Design review: a two-helix minibinder against a nucleotidyltransferase family protein

The target is a nucleotidyltransferase family protein from Lachnospiraceae, possibly one domain of a longer chain. Enzymes of this kind transfer a nucleotide onto an acceptor molecule.

Target sequence: MQTFANTGIKTEVIDEIISFAKKHDIHCVILFGSRARGDFKRTSDIDIAASGGDFDRFALDVDEETSTLLEFDIVDLDRDMQDALRESIRREGRILFEKVRKFLCVIGKYEGYL

The site is strongly acidic. It includes D45, D54, D56, D61, D63, E64, E65, E71 and D73, with R57 and R79 as its basic residues. Among the acids lies a small greasy surface formed by F55, A59, L60, F72 and I74.

The binder is an 81-residue minibinder that meets this site with two helices.

Starting design: MSEREERLRAEVRAEIRKAIRDDEAMIEYLQAKIRFLEAQLRNPRFTSERAVRYARKKIARAQIFIRHKREDIARLRRALA

Co-folded model of the target and the binder:
């Protein structure tokens, strides 16, 4: 069981996100935005990015079937995105799920640490 | 062509047809979701600015996913040709 202190996200919801990622063969899930930084408000959206697998089915499951009233902003790392958004993910992203230990391809391909 | 090769080819084609059916079902689901959300937006009692914003966001996302599934179906149909 993983916990992500200082995100304001229930462990149950994080476990559900990971479960859906495995279900749809997602390779990587990254939390970003205010909840990754720790400066979120109670009503802040949950911002996640994902790579690989069936992104659309994953995004629908997360949006529709997780045990939260919070809204999600779910972005596909494998499709076009604004440079500012990509930089935000690189700078502040926290990996929730990774299928392969050296899977840093989305962040590392473009300039980032992970 | 050997019997084994014919059988493997038939199995691959069956998987492709199933993937097409799954995508078509997803499109139908997303279209129904859009119709429901559009009806909500037309309801004069549906007045919360936050709820309206989220409904519009969900419609836009569903439209993107429909486009993706149509592209996937087109690709899969070419694989059957």

On helix 1 of the binder, D23 formed a salt bridge with target R57, M26 lay against R57 and L60, Y29 hydrogen-bonded to E64, and K33 formed a salt bridge with E64. On helix 2, K57, K58, R61 and K69 paired with target acids, F65 covered F55, D56 and A59, and H68 sat between D56 and R79.

Structures and outcomes alike are computed: a prediction model's view of the interface, not a laboratory measurement, decided how each variant fared. Each variant was compared with the baseline, meaning the best design so far.

1. The first variant carried one substitution, K33R, on helix 1. It was predicted to bind worse than the starting design, which remained the baseline. K33 had formed a salt bridge with target E64. The variant's pose was not confident, so its new contacts cannot be read. Arginine keeps the positive charge, so charge alone does not explain the result.

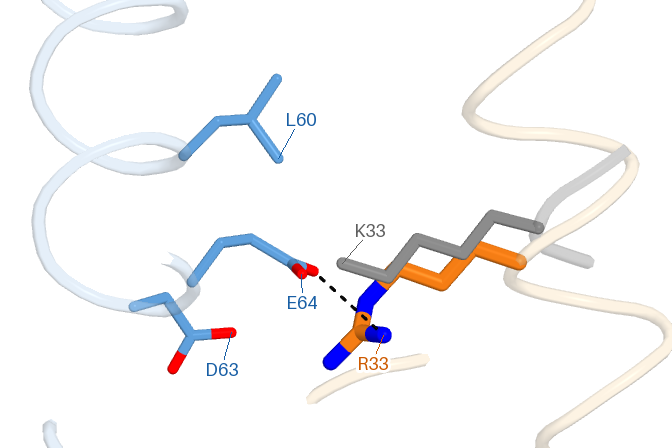
Close-up of K33R near target residues L60, D63 and E64, with the old side chain gray, the new one orange and the target blue. Dashes in these pictures mark polar contacts in a single prediction; the text follows the consensus of the predictions, so the two can differ.

2. This variant combined K33V on helix 1 with R50N, R61I and F65N on helix 2. It was expected to bind far worse, and the baseline stood. K33 and R61 had formed salt bridges with E64 and D63, R50 had reached the backbone of T43, and F65 had covered F55, D56 and A59. No reliable pose replaced these contacts. Losing positive charge against an acidic site probably hurt, but the four effects cannot be separated.

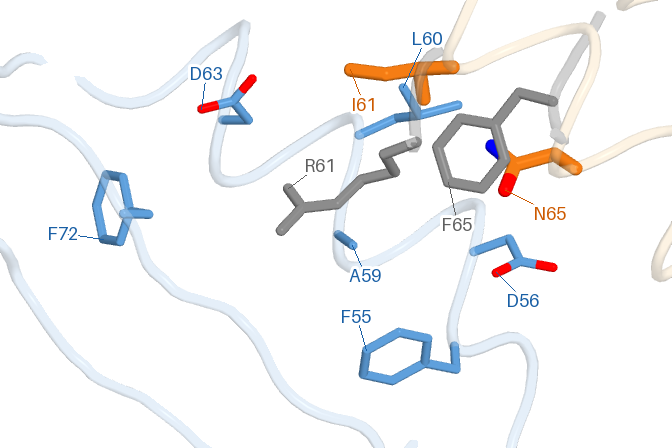
Close-up of F65N and R61I near target residues F55, D56, A59, L60, D63 and F72.

3. Here F65L was the only substitution, on helix 2. The prediction was worse binding, and the baseline did not change. F65 had rested on F55, D56 and A59, and the model did not settle on a pose for the leucine version. Leucine is also greasy, so the likely loss is the broad aromatic ring.

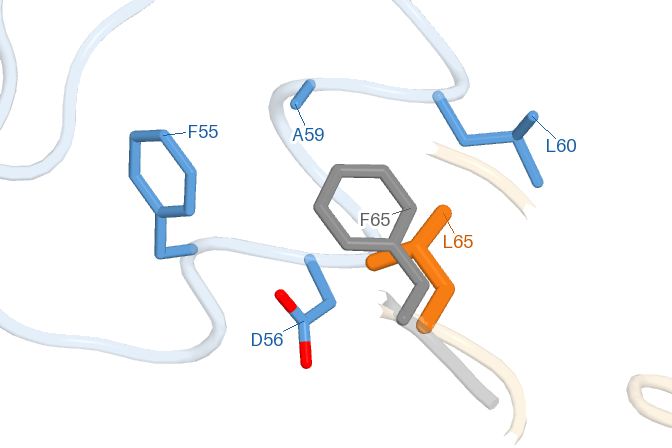
Close-up of F65L near target residues F55, D56, A59 and L60.

4. In this variant M26F changed the middle of helix 1. It was predicted to bind better and became the new baseline, so F26 was carried forward. M26 had touched R57 and L60; F26 kept both and added D56. The larger, aromatic side chain probably covers more of this patch.

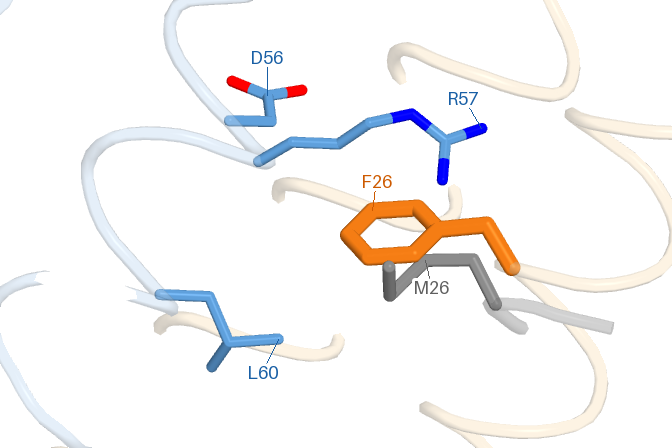
Close-up of M26F near target residues D56, R57 and L60.

5. Four substitutions were made together: D23G on helix 1, and Y54K, R61Q and F65Y on helix 2. The variant was predicted to bind far worse, leaving the M26F design as the baseline. G23 and Q61 lost the salt bridges that D23 and R61 had made with R57 and D63. Y65 still covered D56 and A59 but no longer F55. K54 gained a salt bridge with E71, and V12 newly touched Y113. The lost charge pairs may have outweighed these gains, though no single substitution can be blamed.

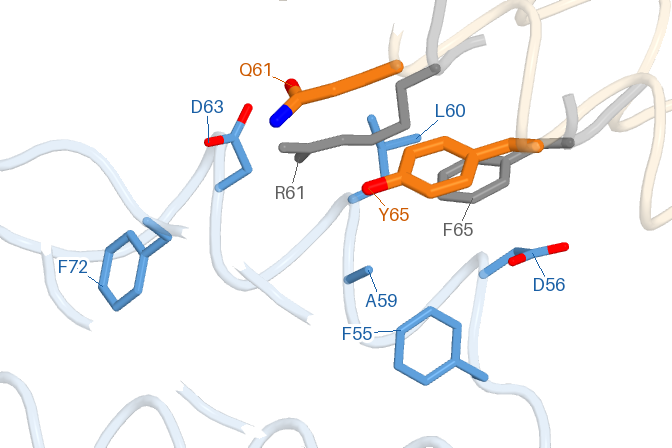
Close-up of F65Y and R61Q near target residues F55, D56, A59, L60, D63 and F72.

6. This variant joined F26L and Y29F on helix 1 with K58E and R61K on helix 2. It was expected to bind far worse, and the baseline held. F26 had covered D56, R57 and L60, Y29 had lain on L60 and hydrogen-bonded to E64, and R61 had paired with D63. The new pose was too uncertain to interpret. K58E put a negative charge near D63, a plausible source of harm, but the other three changes may have contributed.

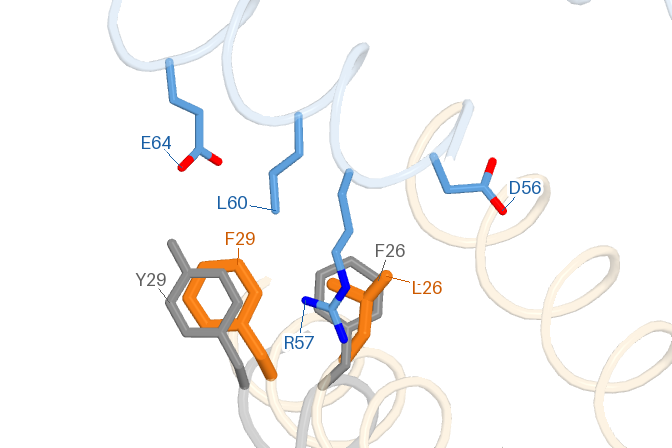
Close-up of F26L and Y29F near target residues D56, R57, L60 and E64.

7. H68Q was tested alone, near the end of helix 2. It was predicted to bind far worse, so H68 stayed in the baseline. H68 had hydrogen-bonded to both D56 and R79 and lain against them. Glutamine can also hydrogen-bond, but it lacks the aromatic ring, which may be what mattered. The variant's own contacts could not be resolved.

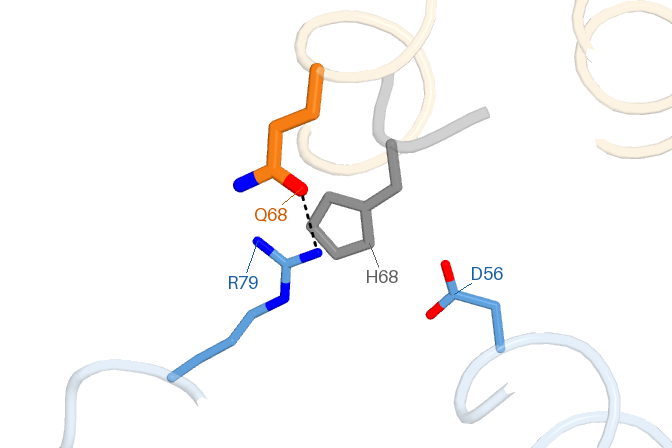
Close-up of H68Q near target residues D56 and R79.

8. F65L was tried again, this time with F26 in place. The variant was predicted to bind far worse, and F65 was kept. As before, the phenylalanine had covered F55, D56 and A59, and the leucine version gave no dependable pose. The same inference fits: the site appears to favor an aromatic ring here over a smaller greasy side chain.

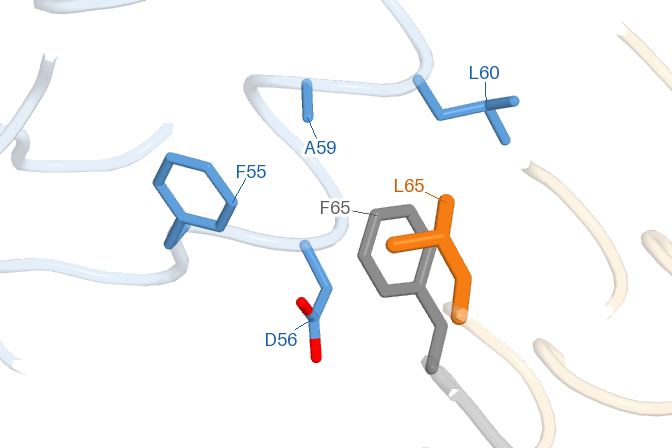
Close-up of F65L near target residues F55, D56, A59 and L60.

9. The single substitution F26D returned to helix 1. Binding was predicted to be far worse, and the baseline kept F26. That residue had rested on D56, R57 and L60. Aspartate replaces a large greasy side chain with a small, negatively charged one, which probably suits L60 and the nearby acid D56 poorly. No contacts could be assigned with confidence.

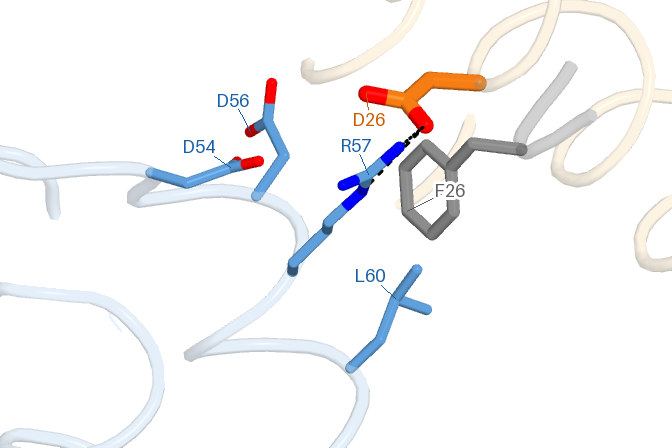
Close-up of F26D near target residues D54, D56, R57 and L60.

10. This variant carried L8V in a loop, and D22E, F26E and K33W on helix 1. It was expected to bind far worse, and the baseline remained. L8 had no steady contact with the target, while D22 held R57 through its own backbone. F26 had covered D56, R57 and L60, and K33 had lain on L60 and paired with E64. F26E and K33W together made the binder more negative against an acidic site, a likely cost, although the combination hides each share. The pose was unclear.

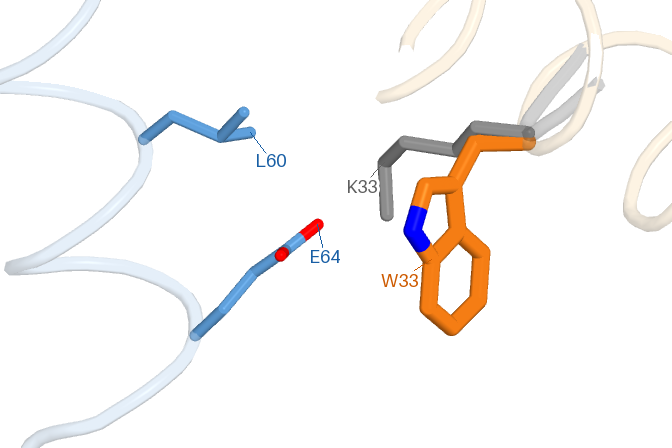
Close-up of K33W near target residues L60 and E64, with the variant laid onto the earlier design's pose.

11. F26V and Y29Q on helix 1 were combined with Y54W and R61K on helix 2. The prediction was far worse binding, with no change to the baseline. F26 had covered D56, R57 and L60, Y29 had touched L60 and E64, Y54 had lain against E71, and R61 had paired with D63. Valine's smaller size at position 26 may have cost coverage, but the uncertain pose and four simultaneous changes leave the cause open.

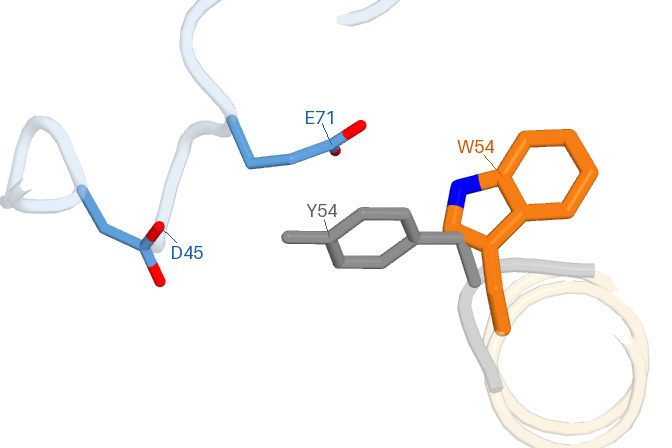
Close-up of Y54W near target residues D45 and E71, with the variant laid onto the earlier design's pose.

12. K58G was made alone on helix 2. It was predicted to bind worse, and K58 stayed. The lysine had made only slight contact with D63, and glycine made none. Elsewhere R50 gained a hydrogen bond to the backbone of L69 and R53 a salt bridge with E71, while F26 lost D56. Removing a positive charge near D63 may explain part of the drop.

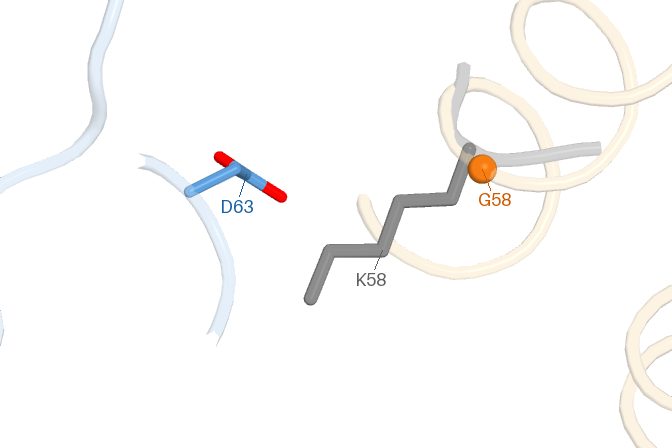
Close-up of K58G near target residue D63.

13. H68D was the sole substitution, again on helix 2. The variant was expected to bind worse, and the baseline kept H68. D68 formed a salt bridge with R79 and still touched D56, but it set one negative charge beside another there. That repulsion probably offset the gain at R79.

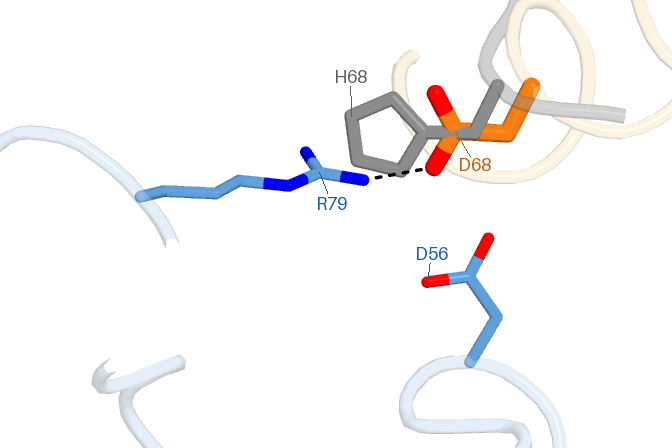
Close-up of H68D near target residues D56 and R79.

14. This variant changed Y29R on helix 1. It was predicted to bind far better and became the baseline, now carrying F26 and R29. Y29 had lain on L60 and hydrogen-bonded to E64. R29 kept the contact with L60 and formed salt bridges with D61 and E64. A positive charge between two acids is the likely reason.

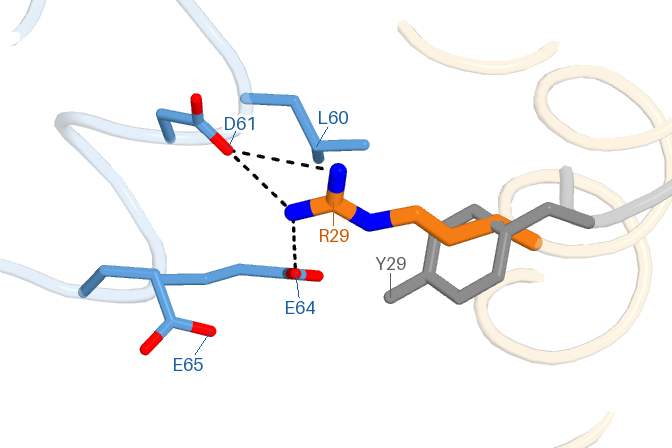
Close-up of Y29R near target residues L60, D61, E64 and E65.

15. R29T and K33I on helix 1 were combined with K58R and K69L on helix 2. Binding was predicted to be far worse, and the baseline stood. R29 had paired with D61 and E64, K33 with D63 and E64, K58 with D63 and E71, and K69 with D54. Three of the four substitutions removed a positive charge, which probably hurt, but their shares are unknown and no pose was trustworthy.

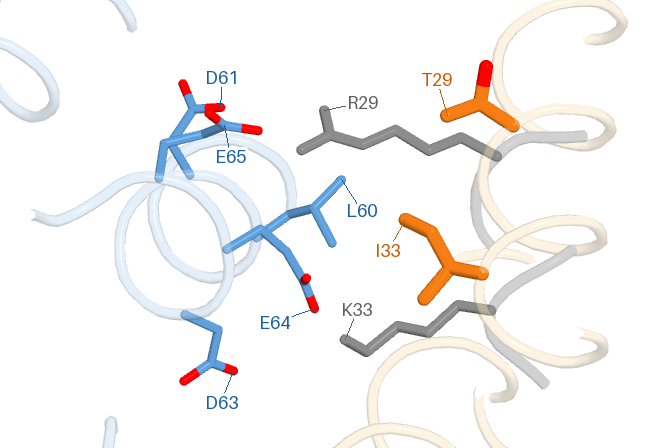
Close-up of K33I and R29T near target residues L60, D61, D63, E64 and E65.

16. R9P in a loop, D23Q and K33R on helix 1, and R61Q on helix 2 were made together. The variant was predicted to bind better and became the baseline with all four substitutions. Position 9 had no steady contact before or after. Q23 exchanged a salt bridge with R57 for a hydrogen bond, and Q61 lost its salt bridge with D63. R33 kept its pairs with D63 and E64 and now lay against E64 as well as L60. R50 gained a salt bridge with E71, while Y54 lost D45. Arginine's larger charged group may have helped at position 33, but the gain belongs to the set.

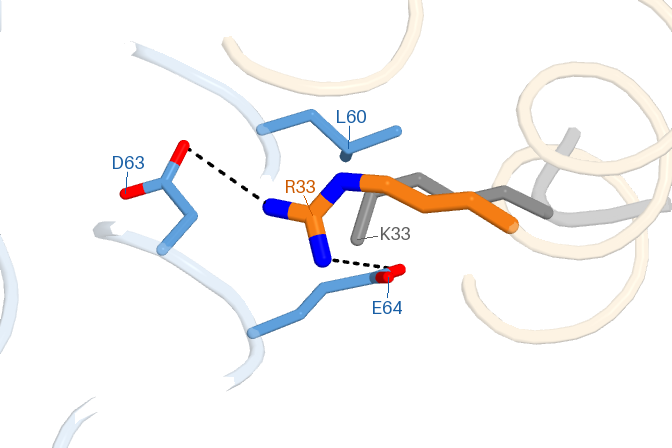
Close-up of K33R near target residues L60, D63 and E64.

The best design overall was this last baseline, which differs from the start by R9P, D23Q, M26F, Y29R, K33R and R61Q. It was predicted to bind far better than the starting design, with a confident interface.

Final design: MSEREERLPAEVRAEIRKAIRDQEAFIERLQARIRFLEAQLRNPRFTSERAVRYARKKIAQAQIFIRHKREDIARLRRALA

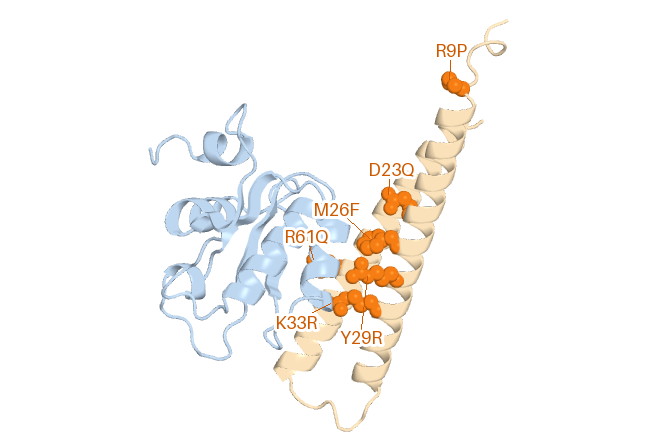
The whole final complex, with the target pale blue, the binder pale orange and the side chains that differ from the start as orange spheres.

What this target wants, as far as the predictions favor it, is a positively charged binder with a few well-placed aromatic rings. Position 26 favored phenylalanine over L60 and R57: it improved on methionine, and aspartate was much worse. Position 65 favored phenylalanine over F55 and A59, since leucine lost twice on its own. Position 68 favored histidine between D56 and R79, where glutamine and aspartate each lost alone.

Position 29 favored arginine, facing D61 and E64. Position 58 favored lysine near D63, at least over glycine. Position 33 is less settled: arginine lost alone on the starting design but belonged to the final improving set, while the uncharged replacements appeared only in losing combinations. Positions 23 and 61 tolerated glutamine in that same set, so their original salt bridges do not look essential.

The main things to avoid are a negative charge beside D56 and, more tentatively, the loss of several positive charges at once. Substitutions at positions 50, 54 and 69 were tried only in combinations, so their separate effects remain unknown.